User: The target is the Bacillaceae UPF0178 protein BH1374: MKNEDSTQIFEVFVDADSCPVKDEIELVAESYKVKVTFVSSYAHNMTVGPTSKVVMVDAEREAVDLYIANHIKKKDVCVTHDYGLASLLLTKGATVISPRGQMFDHTIIDSLLAQRHQSQKDRRAGKKTKGPRAYLKGDRERFIQQFEKILSNRAGI

The starting minibinder is: SNLTREQLEGIIEYLRGYLRRMSRAYERFRREHEEGGKDMRKKMRMARRFMALIRRRIRIYKRRLAAV

Modelled complex:
């Protein structure tokens, strides 16, 4: 069978309200000419390049999730730290990566959701629980590396 | 992969909460559509689709729970 390079048209959706790497996403995506939609429930003073846009949604918690889940297609990419949203997007066949560079799959999501439940149970019993780990320079570097790998593979480079 | 009964129950509880929040969003859209003079049909459809995704995930975990 002749190898058909299927350069698939895809785009990136960003859960922008809680994303510390918006500038890095814009830089990497621009270099690969990949369309990016930053979805936010808050006003942004972000200048984006010609292949990117900002979509403002209602200030409701669910509005970002609703927009992304209903616009993202199979093989598109989402950047989010929200495990619930990630779980649903994986079901649609999308690639989901955290702002820390963690690629999600269903096994990782199972573990994270189970840990969330255990932490909530511990708090109700008066036990201390660990908060989110601090966002470190190494996290940013891992994100850039992983995000570029995703985009370059899809662009056929 | 080998989640305990308690872990699976916790995941289901989380997803049910997510479903409830999206259901409340749907009802806000419906009221705005019927009473607010805005066409909210697209948002209502989007919320129904989102809830269906959540229900699909819940069903998967319920099946795993029954097998534990």
């Amino acid at each position: 069978m002749k190898n058909e390079d299927s350069t698939q048209i895809f785009e990136v959706f960003v859960d922008a309200d809680s994303c510390p790497v918006k500038d890095e996403i814009e830089l990497v995506a621009e270099s690969y000419k990949v369309k990016v939609t930053f979805v936010s429930s808050y006003a942004h003073n972000m200048t984006v390049g010609p292949t990117s846009k900002v979509v403002m949604v209602d200030a409701e918690r669910e509005a970002v999730d609703l927009y992304i889940a209903n616009h993202i297609k199979k093989k598109d990419v989402c950047v989010t730290h929200d495990y619930g949203l990630a779980s649903l997007l994986l079901t649609k066949g999308a690639t989901v990566i955290s702002p820390r560079g963690q690629m999600f799959d269903h096994t990782i999501i199972d573990s994270l959701l189970a840990q969330r439940h255990q932490s909530q149970k511990d708090r109700r019993a008066g036990k201390k629980t660990k908060g989110p780990r601090a966002y470190l320079k190494g996290d940013r570097e891992r994100f850039i590396q992983q995000f570029e790998k995703i985009l370059s593979n899809r662009a056929g480079i | 992969s080998n989640l305990t009964r308690e872990q699976l129950e916790g995941i289901i509880e989380y997803l049910r909460g997510y479903l409830r929040r999206m259901s409340r969003a749907y009802e806000r859209f419906r009221r705005e559509h019927e009473e607010g003079g805005k066409d909210m049909r697209k948002k209502m459809r989007m919320a129904r689709r989102f809830m269906a995704l959540i229900r699909r995930r819940i069903r998967i975990y319920k099946r795993r729970l029954a097998a534990v």

All structures and binding effects discussed here are predicted, not measured.

The first trial is I54→F + R64→K. Binder I54 rests against target L88, and R64 forms a salt bridge with target D110. What happens?

Reply: It is a large predicted loss. Both new residues keep those partners, but binder Y18, L53 and R57 lose contacts with target L88, K92 and H106, respectively. The bulkier ring may push its neighbors off the surface, though neither substitution is tested alone.

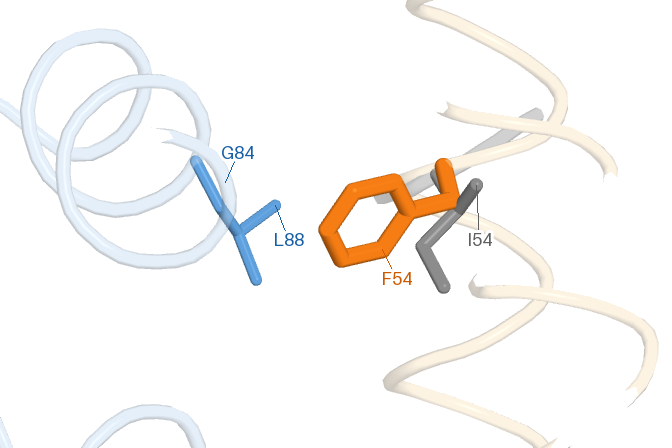
I54→F is shown with the old side chain in gray, the new one in orange, and target G84 and L88 in blue. Only one of the repeated predictions is pictured each time, with dashes for its possible hydrogen bonds; the description keeps to bonds found in a majority of the models.

User: What about L3→Y + K43→R + L53→I? The original residues meet target D110, D58 and K92, respectively.

Reply: This is expected to be a far weaker binder than the start. It cannot be placed reliably on the target, so there are no contacts to explain why.

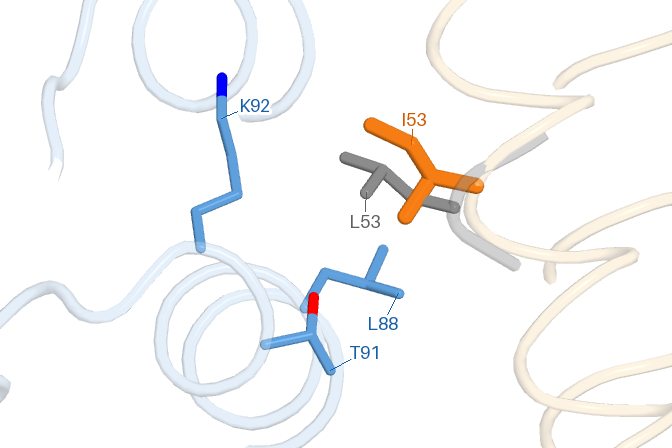
L53→I is shown near target L88, T91 and K92.

User: Next is Y14→D + R57→W. Y14 lies against target G84, L113 and R116, while R57 hydrogen-bonds to target S87 and H106 and touches L88.

Reply: The predicted loss is again large, with no dependable bound arrangement. Putting a charge in place of a packed ring could be costly, as could fitting tryptophan into a polar site.

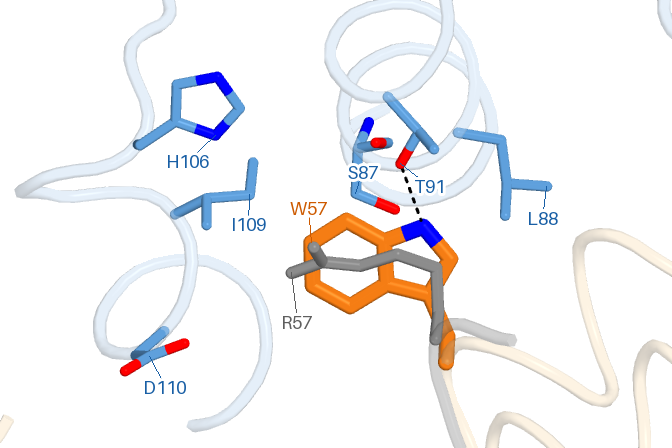
R57→W is shown among target S87, L88, T91 and H106.

User: How does L15→F fare? L15 has no consistent contact with the target.

Reply: It brings a large predicted gain and becomes the incumbent. F15 reaches target S87 and L113, probably covering surface that leucine is too small to fill. Binder R57 shifts its packing from target L88 to H106, and binder I11 leaves target A114.

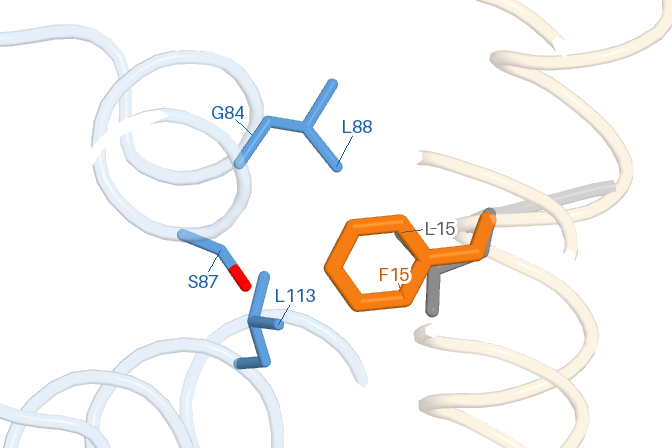
L15→F is shown with target G84, S87, L88 and L113.

User: With F15 in place, what does Y18→N + R21→N do? Y18 hydrogen-bonds to target D65 and covers G84 and L88. Binder R21 sits near target R61, another positive charge.

Reply: The result is a predicted loss. N18 makes no lasting contact, and N21 only grazes target E62. Losing the ring's packing probably outweighs any relief from charge repulsion.

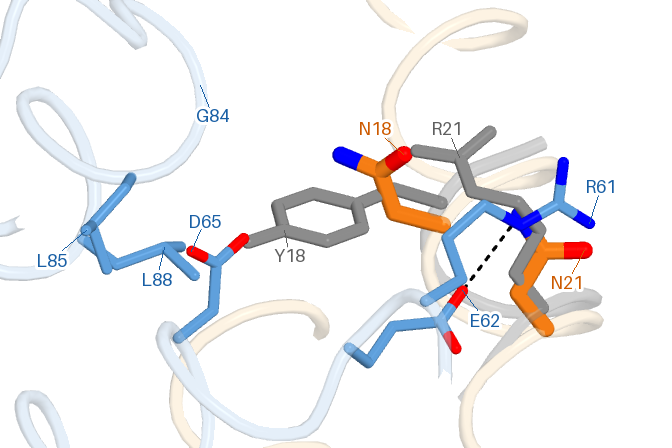
Y18→N + R21→N is shown with target R61, E62, D65, G84 and L88.

User: And E6→D + A25→L? E6 lies against target K121 in a salt bridge, while A25 has no regular partner.

Reply: This is expected to be a stronger binder, and both substitutions are kept. D6 retains the salt bridge and adds hydrogen bonds to target H117, while L25 reaches target E62 and A63. Several contacts along the binder's second helix also shift. The shorter acid may fit its polar neighbors better, and leucine may cover more surface, but their shares are unknown.

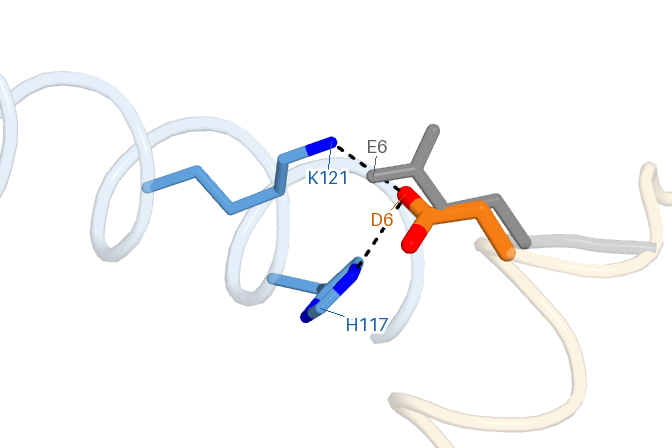
E6→D is shown beside target H117 and K121.

User: Next comes F29→Y + F50→V + R56→D. F29 touches target L66, and F50 spans target D65, L66, A69 and L88. Binder R56 now has no steady partner.

Reply: Together they give a predicted gain and become the incumbent. Y29 keeps target L66 and hydrogen-bonds to D58. V50 retains only target L66, D56 stays out of contact, and binder Y18 settles against target D65. The smaller valine may give Y18 room, but no single substitution can be credited.

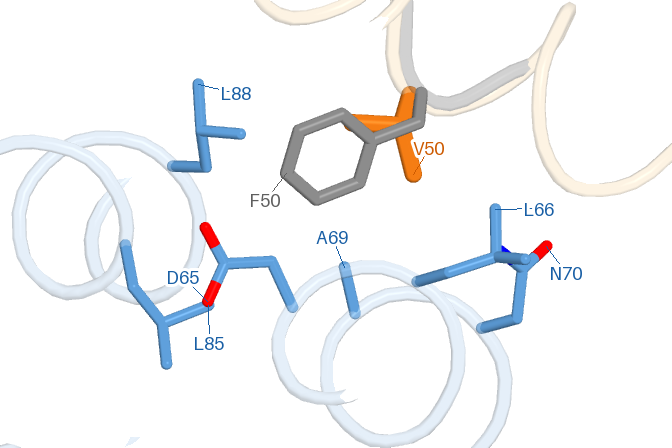
F50→V is shown with target D65, L66, A69 and L88.

User: What about L25→F + Y29→F + M46→Q? L25 now touches target E60 and E62, Y29 meets target D58 and L66, and M46 lies on target L66 and N70.

Reply: Predicted binding is about the same, so the incumbent stays. F25 extends to target A63 and L66, and Q46 preserves methionine's contacts, but binder F29 and K43 both lose the link to target D58. Added packing may offset the lost polar bonds.

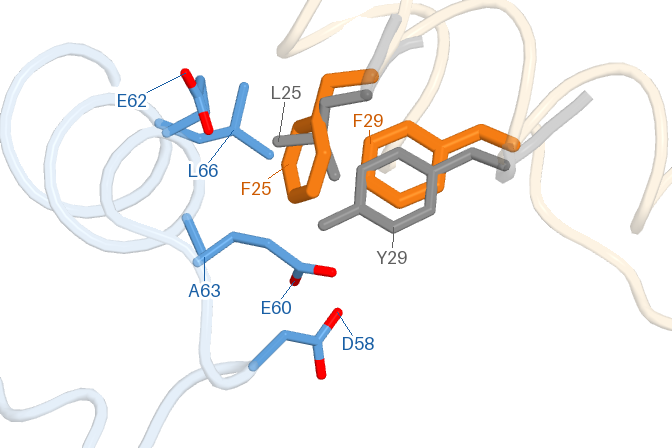
L25→F + Y29→F is shown with target D58, E60, E62, A63 and L66.

User: How about Y18→F alone? Y18 packs against target D65, G84 and L88 and hydrogen-bonds to D65.

Reply: There is essentially no predicted change. F18 keeps the packing without the hydrogen bond, suggesting that the ring matters more than its hydroxyl.

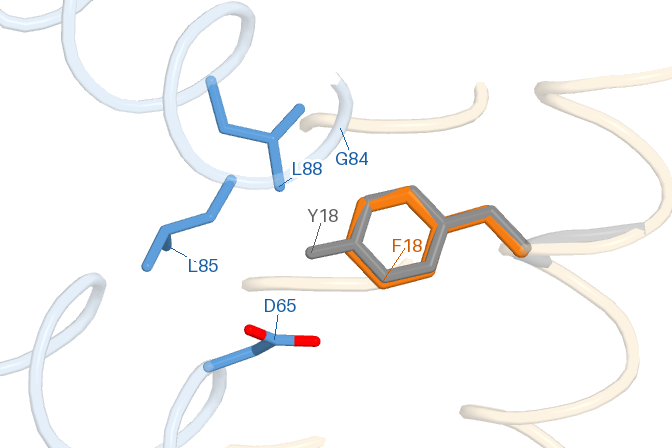
Y18→F is shown near target D65, G84 and L88.

User: The next trial is L25→H + R64→H. L25 rests on target E60 and E62, and R64 pairs with target D110.

Reply: The prediction is level with the incumbent. H25 touches target E60 and hydrogen-bonds to E62 and the R61 backbone. H64 loses the salt bridge, and binder R28 and Y29 let go of target D58. Either those bonds contribute little or the new contacts compensate.

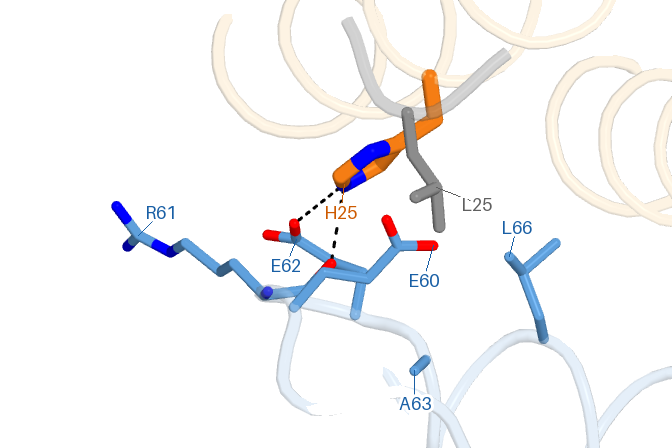
L25→H is shown with target E60, R61 and E62.

User: What does Y14→F + I60→V + V68→A do? Y14 covers target G84, L113 and R116 and now hydrogen-bonds to the G84 backbone. Binder I60 and V68 have no consistent target contact.

Reply: Expected binding hardly moves. F14 keeps the packing but loses the hydrogen bond, and V60 and A68 remain out of contact. This hydroxyl also looks dispensable.

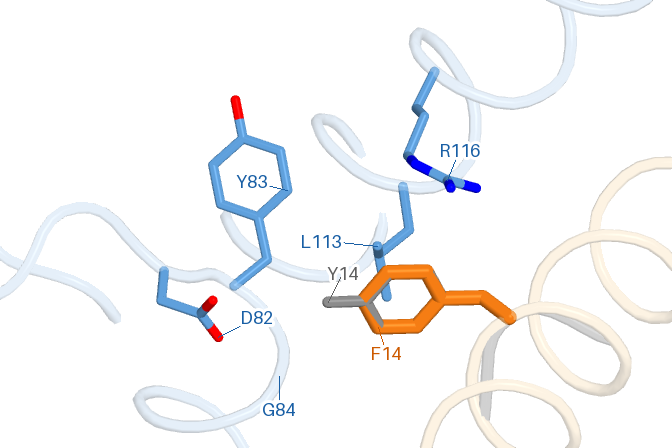
Y14→F is shown against target G84, L113 and R116.

User: And A47→V? A47 only brushes target L66.

Reply: It is predicted to be neutral. V47 packs more fully against target L66, while binder L25 leaves target E60. The added contact seems to offer little net benefit.

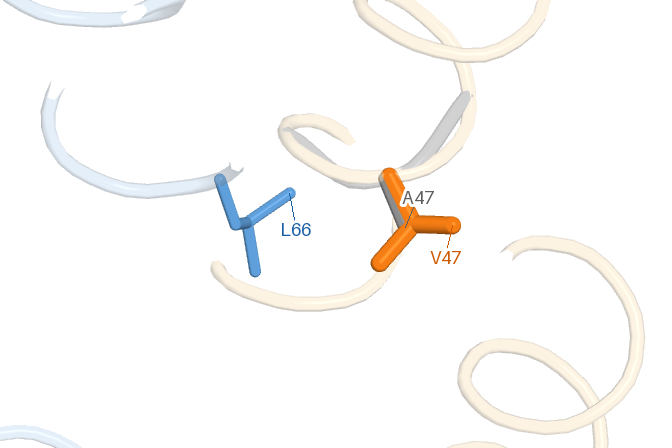
A47→V is shown beside target L66.

User: Next is L3→K + Q7→A + A47→K. L3 touches target D110, Q7 rests on target A114, and A47 skims target L66.

Reply: A weaker binder is expected. K3 loses its contact, and A7 scarcely reaches target A114. K47 packs against target L66, but binder Y29 and M46 no longer do. Thinner packing near the binder's N-terminus, disruption around target L66, or both may be responsible.

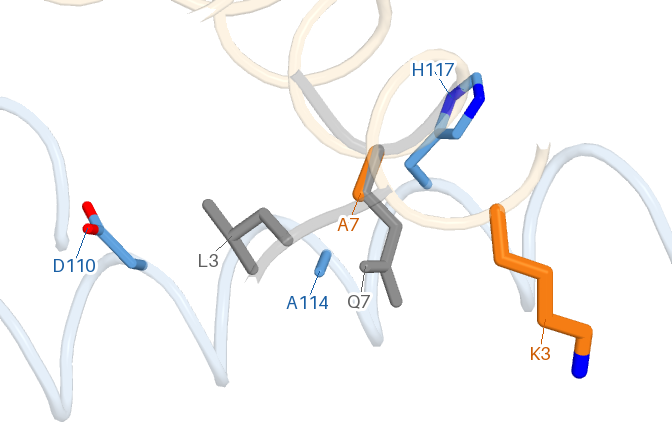
L3→K + Q7→A is shown with target D110, A114 and H117.

User: What about R49→N? R49 has only a glancing contact with target N70.

Reply: Predicted binding holds steady. N49 hydrogen-bonds to target N70, but such a bond may do little more than replace one with water.

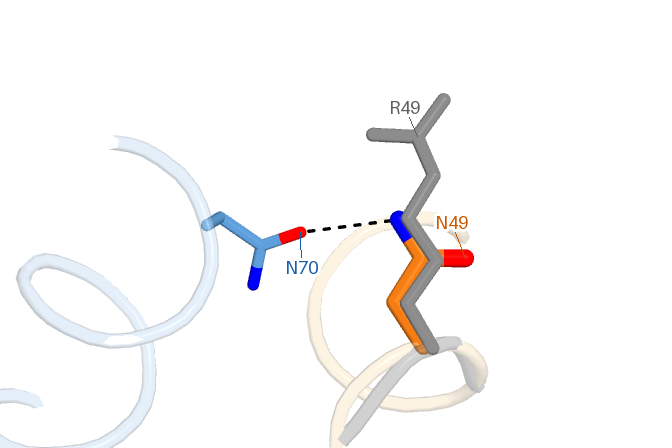
R49→N is shown beside target N70.

User: How does D39→N + M46→Q + R57→Q fare? D39 has no regular partner, and M46 touches target L66 and N70, with a backbone hydrogen bond to N70. R57 hydrogen-bonds to target S87 and H106 and touches T91.

Reply: It is expected to bind about as well as the incumbent. N39 stays out of contact, and Q46 keeps the existing contacts. Q57 only grazes target S87, L88 and T91, and binder Y29 and V50 leave target L66. The contacts do not explain why this costs so little.

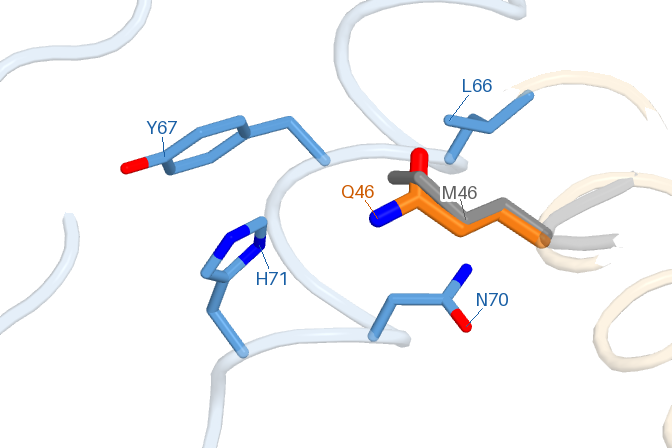
M46→Q is shown with target L66, Y67, N70 and H71.

User: And M46→L alone, starting from those same contacts with target L66 and N70?

Reply: No real change is predicted. L46 keeps both the packing and the backbone hydrogen bond, so the site appears to accept several side chains of similar size.

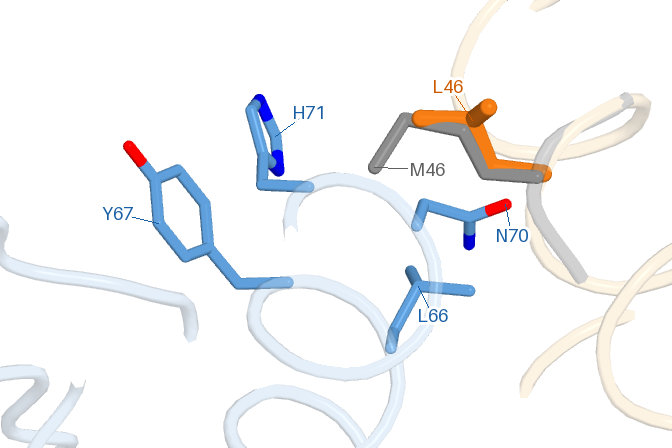
M46→L is shown near target L66 and N70.

User: What about Y14→G + Y18→R + R57→K? Y14 covers target G84, L113 and R116, Y18 covers target D65, G84 and L88, and R57 meets target S87, T91 and H106.

Reply: This is a predicted loss. G14 has no steady contact, and K57 retains only the bond to target S87. R18 forms salt bridges with target D65 and D82 but approaches the target's positive R116. Binder D6 also loses its bonds to target H117. The new charge pairs probably cannot replace the aromatic packing.

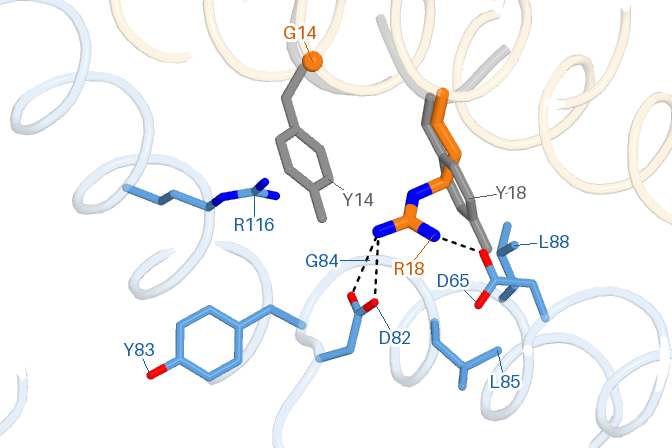
Y14→G + Y18→R is shown with target D65, D82, G84, L88 and R116.

User: Which design ranks highest overall?

Reply: The incumbent, carrying E6→D + L15→F + A25→L + F29→Y + F50→V + R56→D, is expected to be a far stronger binder than the start. Its sequence is: SNLTRDQLEGIIEYFRGYLRRMSRLYERYRREHEEGGKDMRKKMRMARRVMALIRDRIRIYKRRLAAV

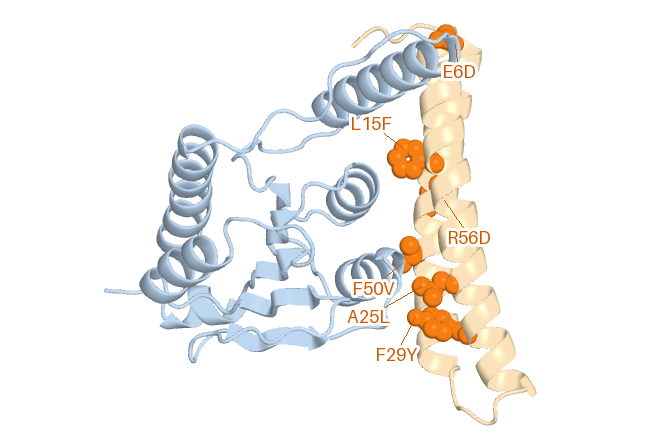
The final complex shows the target in pale blue and the binder in pale orange, with side chains that differ from the start as orange spheres.

User: What does this target want from a binder?

Reply: The predictions favor aromatic rings at binder positions 14, 15 and 18, covering target G84, S87, L88 and L113. F15 has the clearest support, because its large predicted gain comes from a single substitution. Either tyrosine or phenylalanine serves at 14 and 18.

Around that core, they favor D6 near target H117 and K121, leucine or a comparably large residue at 25 against target E60 and E62, and Y29 with V50 beside target L66. These preferences come from combined substitutions and are less certain. Binder position 46 accepts methionine, leucine or glutamine, while the polar bonds of binder R57 and R64 appear expendable in some combinations.

The predictions argue against small or charged replacements for the rings at binder positions 14 and 18. They also suggest caution with bulky rings at 54 or 57, and with giving up the packing at 3 and 7 while placing lysine at 47, although each of these occurs only alongside other changes. An extra hydrogen bond or salt bridge does not by itself ensure a predicted gain.